# Reading mutations at a nanobody interface

The starting design is a nanobody (VHH) modelled against UPF0102 protein SAMN04487966_102139 from Micrococcus terreus, possibly a single domain of it. All structures and binding effects here are inferred by computation, not observed.

Target: MQTQQTDQTSSADETTRHVPVASTAHTALGRYGEDLAARWLQDQGYRILDRNWRCPAGELDIVAEVQGWWVAVEVKTRRGVGYGEPFESINRRKLQRLHRLARAWAAEHPGVSHRDRWRVDAVSVLIPAGGGLKIELLKDLQP

Starting design: DVQLQASGGGSVQAGGSLRLSCVASQNIRDIFLMGWYRQVPGSQRERVALIAEDNTDYAGSVEGRFTISRDNAKNSIYLQMNNLKPEDSAVYYCRAIDDGDYWGQGTQVTVSS

Predicted starting complex, target first:
């Protein structure tokens, strides 16, 4: 449904203007993919600090700490055959929003993280029809 | 840099109402997240209400009694406080979170039994 579509006229670099009330974590596929991402990230040395955090400005899928960084991790879960680019839905506008949400999270959790040592990572979880799980991580996305 | 000026505090009997105002130095349409916090002596500042666009969030202790709103034309956010209780007595601060984290000076609210 289109109730969460953006109404901005500038759409060249963003497929929708998200009001991130309904992230991928709200669907069964999105919840499954996020759980896989969280477990995989822990195996990579990330310590999960928060999940599905919300404020009026949007949502963050995963907030974690790794090697002295705190990290907001956007999770994209895909299914099927003939997939496009793993991170094509994370355009410059979405990335700017994720960085602003990370700052808002930090402002609400002053005892947890260092203010100047954060970044945004993205995890792509591909669940093909024939089995086999592919997880890709892209670190330190800059707007 | 965002400068914030809070006003509207005062003394009121329990059950009464007050409306706080916060005027920003720049266009609040461009500010990512704004809100109201409060602090009693000896405690940390606590979140009261947040607003972004038309979306709001409230602390459980004030939900149903307080309403945050914004007026882009006046570059202001407001906190309408109804059915006030003595435990609502505090210094109230407005906050803007965007590329930085900005606080206004406080305004005292005192609710007497």
């Amino acid at each position: 449904m289109q109730t969460q579509q953006t109404d901005q006229t500038s759409s060249a670099d963003e497929t929708t203007r998200h009001v991130p009330v309904a992230s991928t974590a709200h669907t069964a596929l999105g919840r499954y993919g996020e759980d896989l991402a969280a477990r995989w990230l822990q195996d990579q040395g990330y310590r999960i600090l928060d999940r599905n955090w919300r404020c009026p400005a949007g949502e963050l899928d995963i907030v974690a700490e790794v090697q002295g960084w705190w990290v907001a991790v956007e999770v994209k879960t895909r299914r099927g055959v003939g997939y496009g680019e793993p991170f094509e839905s994370i355009n410059r506008r979405k990335l700017q929003r994720l960085h602003r949400l990370a700052r808002a999270w930090a402002a609400e959790h002053p005892g947890v993280s260092h203010r100047d040592r954060w970044r945004v990572d993205a995890v792509s979880v591909l669940i093909p029809a024939g089995g086999g799980l592919k997880i890709e991580l892209l670190k330190d996305l800059q707007p | 840099d965002v400068q914030l000026q809070a006003s509207g505090g005062g003394s009121v009997q329990a059950g009464g109402s007050l409306r706080l105002s916060c005027v920003a130095s720049q266009n609040i349409r461009d500010i990512f997240l704004m809100g109201w916090y409060r602090q009693v002596p000896g405690s940390q500042r606590e979140r009261v209400a947040l607003i972004a666009e038309d979306n709001t969030d409230y602390a459980g202790s004030v939900e149903g009694r307080f309403t945050i709103s914004r007026d882009n034309a006046k570059n202001s956010i407001y906190l309408q406080m109804n059915n006030l209780k003595p435990e609502d007595s505090a210094v109230y601060y407005c906050r803007a979170i965007d590329d930085g984290d900005y606080w206004g000076q406080g305004t005292q609210v005192t609710v007497s039994s």

Numbering runs sequentially along each chain, not by an antibody scheme. The binder's CDR1 (Phe32, Leu33) and CDR2 (Leu50, Ala52, Asn55, Asp57) gather around the target's Cys55, Pro56 and Ala57. CDR3 lies along the target helix bearing Arg100, Arg103, Ala104, Ala107 and Glu108, which framework Tyr37 also reaches. Each step mutates the parent sequence, meaning the best design so far.

## Step 1: D98L

Q: What is the predicted binding consequence of D98L?

A: Decline. In CDR3, Asp98 forms a salt bridge with the target's Arg100 and a backbone hydrogen bond to its Arg103. Leucine only grazes both, and the binder's contacts with target Ala107 also thin out. Losing the charge pair is the likely cost.

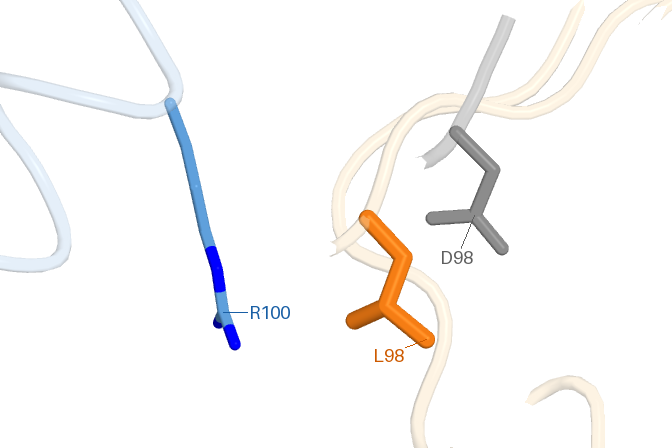
D98L near target Arg100, with the old side chain gray, the new one orange and target residues blue. In every panel, a dashed line is a polar contact in that particular model; the discussion ignores those that don't recur across predictions.

## Step 2: A52D

Q: Up, down or flat: predicted binding after A52D?

A: Far down. CDR2's Ala52 rests against the target's Pro56 and Ala57, and with aspartate the complex cannot be modelled reliably. A carboxylate is probably hard to bury against these nonpolar residues.

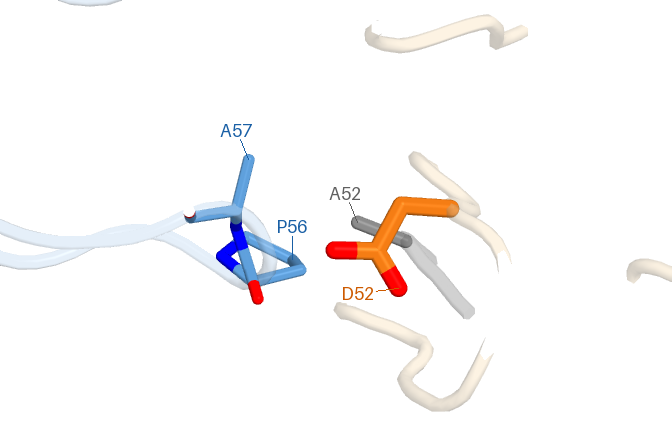
A52D beside target Pro56 and Ala57.

## Step 3: L50A

Q: In your opinion, does L50A push predicted affinity up or down?

A: Down. Leucine and alanine both touch the target's Pro56 from CDR2, but the shorter side chain presumably covers less of the ring. Binder Arg47 gains a salt bridge to target Glu108, while binder Ile97 loses target Ala107.

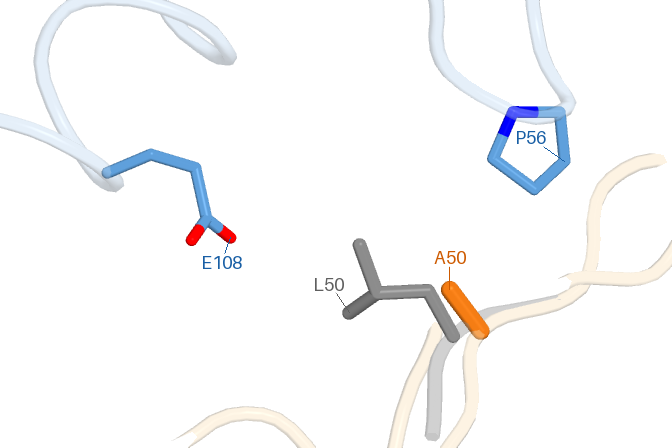
L50A with target Pro56 and Glu108.

## Step 4: T56S

Q: Would T56S be expected to bind any differently from the parent sequence?

A: Yes, more strongly. The mutation removes a methyl group in CDR2, yet threonine and serine alike only brush the target's Pro56, so the contacts do not explain the gain. T56S joins the parent sequence.

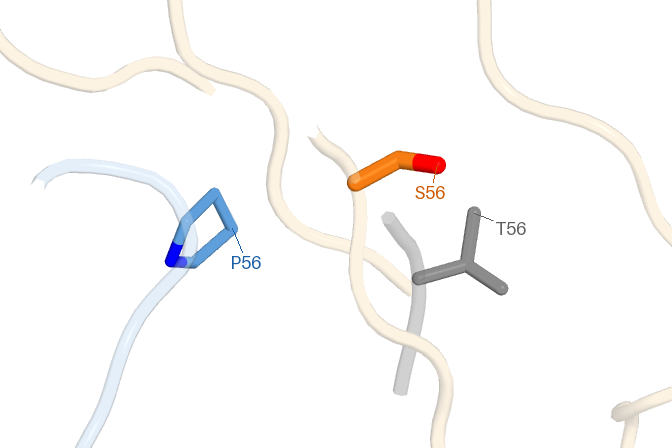
T56S near target Pro56.

## Step 5: D30N

Q: Estimate whether D30N improves, impairs or maintains binding.

A: It is predicted to maintain it. This CDR1 residue hydrogen-bonds to the target's Arg100 through its backbone, which asparagine does too, so the charge seems dispensable. The parent sequence keeps Asp30.

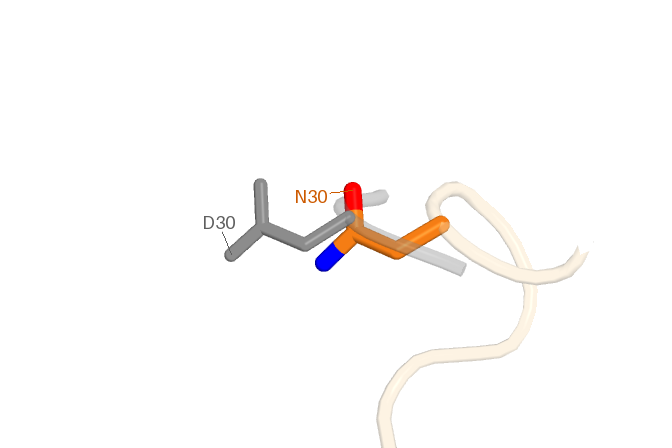
D30N, with no target residue close enough to be drawn.

## Step 6: F32Y

Q: In predicted binding, is F32Y an improvement or a regression?

A: A large regression. CDR1's Phe32 nestles among the target's Ala57, Arg97, Arg100 and Leu101, whereas tyrosine yields no dependable placement. Its added hydroxyl may lack room or a polar partner there.

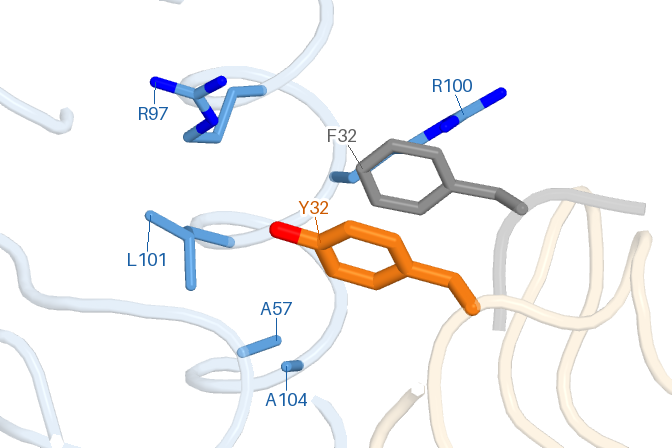
F32Y among target Ala57, Arg97, Arg100, Leu101 and Ala104.

## Step 7: L33F

Q: Briefly, what is the predicted binding consequence of L33F?

A: Steep decline. Leu33 in CDR1 lies against the target's Pro56, and phenylalanine leaves the docking uncertain. Both are hydrophobic, so the ring's size or shape is the likelier problem.

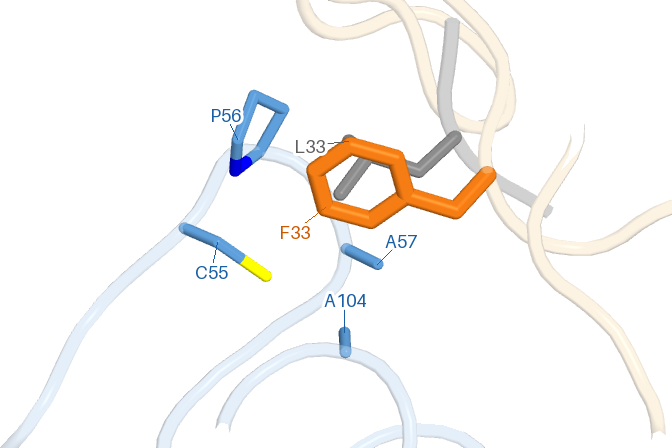
L33F with target Cys55, Pro56, Ala57 and Ala104.

## Step 8: F32S and G100A

Q: Up, down or flat: predicted binding after F32S with G100A?

A: Far down, with no trustworthy model of the complex. Serine removes the ring that sits between the target's Ala57 and Leu101, while alanine adds a methyl to a CDR3 glycine that hardly meets target Arg103. The lost ring is the stronger suspect, but neither mutation is isolated.

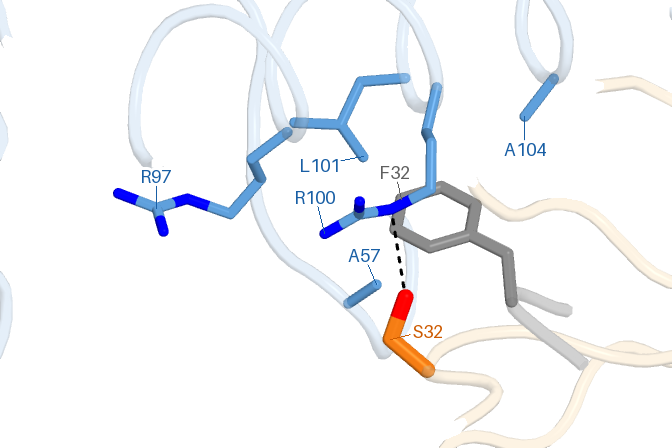
F32S among target Ala57, Arg97, Arg100, Leu101 and Ala104.

## Step 9: L33V and L50F

Q: Which way do you think L33V with L50F pushes predicted affinity?

A: Sharply down, and the binder finds no convincing position. Both leucines contact the target's Pro56. Shortening one and enlarging the other may spoil the fit around it, though either change could be responsible.

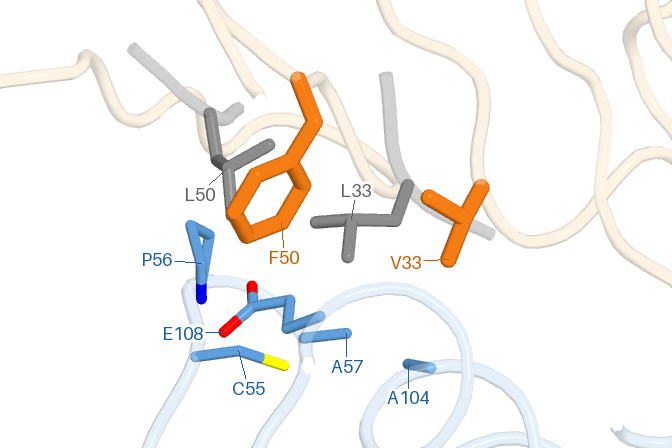
L33V and L50F with target Cys55, Pro56, Ala57, Ala104 and Glu108.

## Step 10: L33F and N55D

Q: Would L33F with N55D be expected to bind any differently from the parent sequence?

A: Yes, much more weakly, again without a reliable model. CDR2's Asn55 touches the target's Pro56 and hydrogen-bonds to its backbone, a bond aspartate's side chain cannot donate. However, L33F alone has this outcome, so the pair reveals little about N55D.

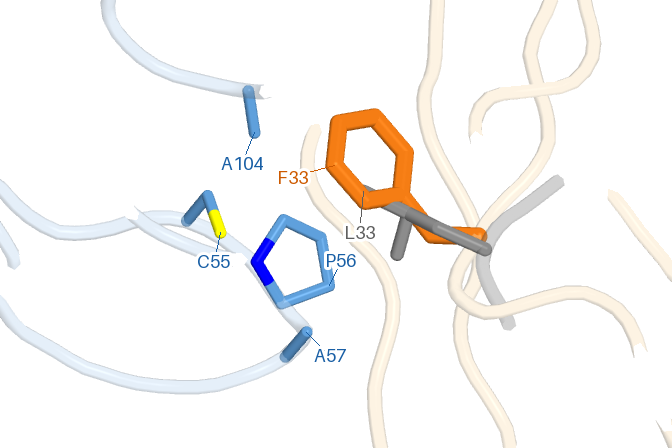
L33F with target Cys55, Pro56, Ala57 and Ala104.

## Step 11: D30E and D98S

Q: Estimate whether D30E with D98S improves, impairs or maintains binding.

A: It likely impairs it, by prediction. Glu30 loses Asp30's backbone bond to the target's Arg100, and Ser98 only skims target Arg100 and Arg103. The lost salt bridge echoes step 1, although D30E may contribute.

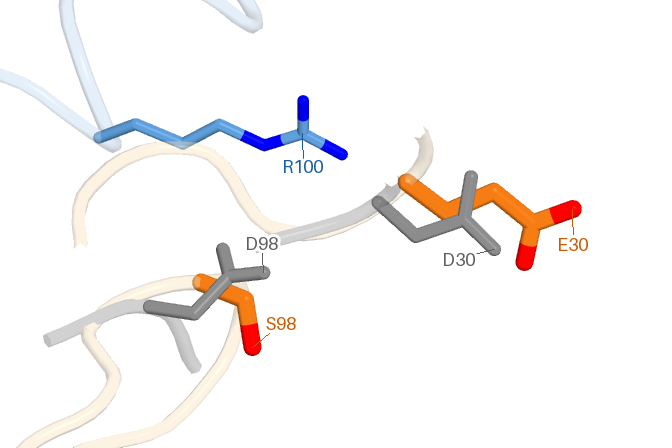
D30E and D98S near target Arg100.

## Step 12: A52S and R95L

Q: In predicted binding, is A52S with R95L an improvement or a regression?

A: An improvement. Ser52 keeps alanine's contacts with the target's Pro56 and Ala57, and its small, neutral hydroxyl allows a hydrogen bond to the Pro56 backbone. In CDR3, Leu95 gives up arginine's salt bridge with target Glu108 and hydrogen bond to target Ala107, but keeps a nonpolar contact with that alanine.

Elsewhere, binder Arg47, Asp101 and Trp103 newly reach the target's Arg54 backbone, Arg103 and Ala107, respectively, while binder Asp30, Ile97 and Asp98 each shed an interaction. The credit cannot be divided, and both mutations join the parent sequence.

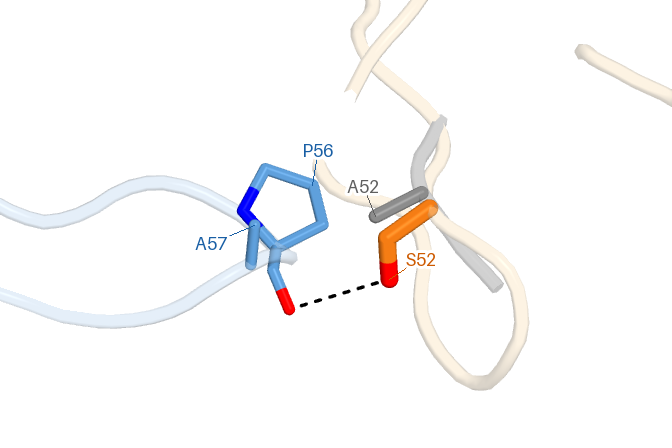
A52S beside target Pro56 and Ala57.

## Step 13: N55S

Q: What is the predicted binding consequence of N55S?

A: None. Serine preserves the hydrogen bond to the target's Pro56 backbone but no longer leans on that residue. Binder Asp101 trades target Arg103 for target His114. The parent sequence keeps Asn55.

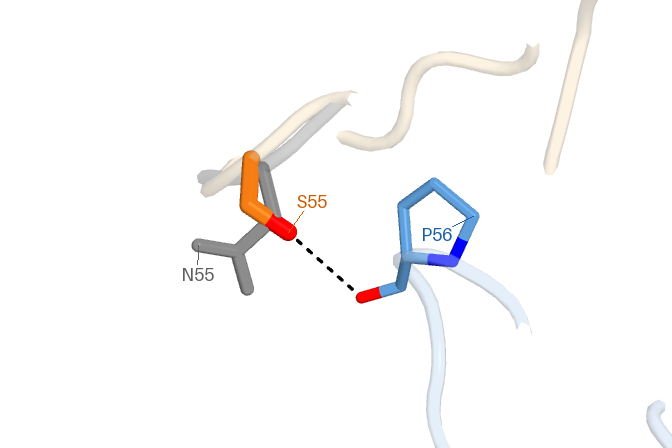
N55S beside target Pro56.

## Step 14: N55D

Q: Up, down or flat: predicted binding after N55D?

A: Flat. Aspartate does the reverse of serine, staying against the target's Pro56 but dropping the hydrogen bond. Neither interaction seems essential on its own, and the parent sequence stands.

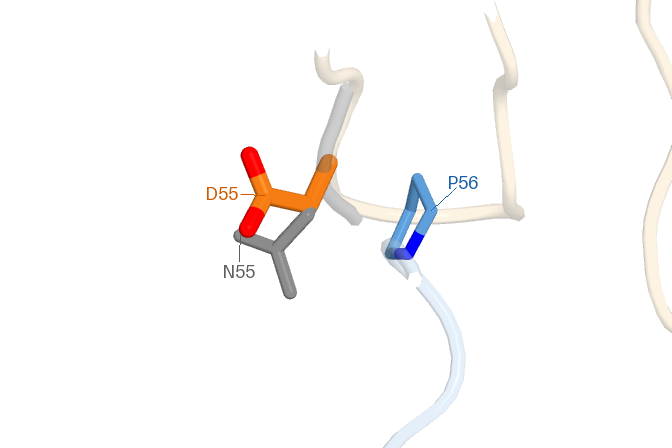
N55D beside target Pro56.

## Step 15: L33F and G100Q

Q: In your view, does L33F with G100Q push predicted affinity up or down?

A: Far down. The binder docks differently: Phe33 meets the target's Tyr32 and Ile127 instead of Cys55 and Pro56, and Gln100 makes no lasting contact. This fits phenylalanine being unsuited to the original site, while G100Q's share is unknown.

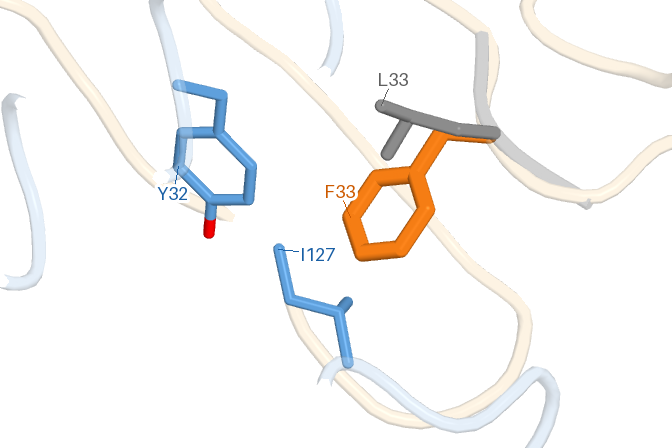
L33F with target Tyr32 and Ile127, the old binder laid onto the new pose.

## Step 16: I97P

Q: Would I97P be expected to bind any differently from the parent sequence?

A: Yes, more weakly. CDR3's Ile97 lies against the target's Arg103 and Ala104. Proline keeps Ala104 and gains a backbone bond to target His114, but binder Asp101 and Trp103 lose their packing against the helix. Its rigid ring may reshape the loop at a cost the new bonds do not repay.

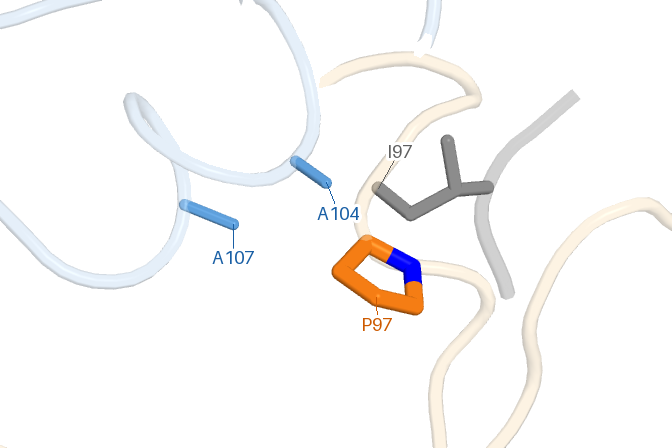
I97P with target Ala104 and Ala107, the old binder laid onto the new pose.

## Step 17: S52L and D99E

Q: Estimate whether S52L with D99E improves, impairs or maintains binding.

A: It is predicted to impair it severely. Leu52 still touches the target's Pro56 and Ala57, but binder residues 52 and 55 both lose their hydrogen bonds to Pro56. In CDR3, Glu99 retains the backbone bond to target Arg103 and adds a salt bridge with target Arg100. Crowding by leucine is plausible, though untested alone.

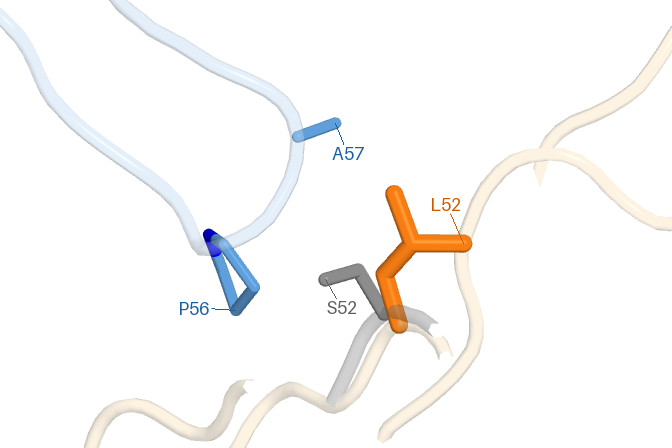
S52L beside target Pro56 and Ala57.

## The resulting design

The best design comes from step 12 and carries A52S, T56S and R95L. It is predicted to bind far better than the start, with a confidently modelled interface.

Final design: DVQLQASGGGSVQAGGSLRLSCVASQNIRDIFLMGWYRQVPGSQRERVALISEDNSDYAGSVEGRFTISRDNAKNSIYLQMNNLKPEDSAVYYCLAIDDGDYWGQGTQVTVSS

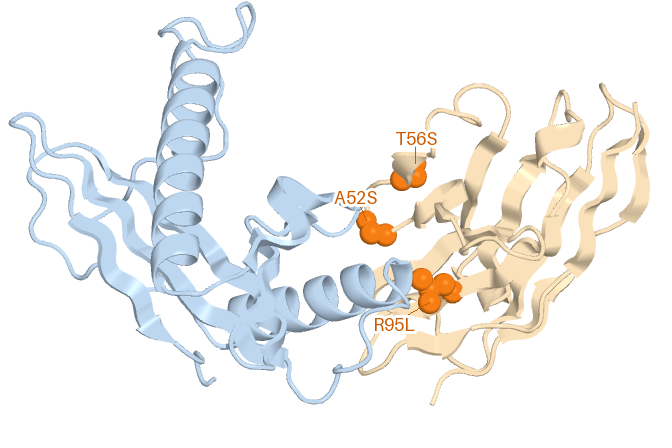
The final complex, with the target pale blue, the binder pale orange and the side chains that differ from the start as orange spheres.

## What this target wants

Around the target's Pro56 and Ala57, the predictions favor a close, largely nonpolar fit: phenylalanine at binder position 32, leucines at 33 and 50, and a small, uncharged residue at 52. Serine is preferred to threonine at 56, for unclear reasons, while 55 accepts asparagine, serine or aspartate.

Along the target's helix, they favor the binder's Asp98 opposite Arg100 and its Ile97 against Ala104. Binder Leu95, introduced together with Ser52, suits target Ala107, while framework Tyr37 and Arg47 engage target Glu108.

In the binder, the predictions argue against tyrosine at 32, phenylalanine at 33, alanine at 50, aspartate at 52, proline at 97 and loss of the charge at 98. An added salt bridge is no guarantee of better predicted binding if the fit around the target's Pro56 suffers.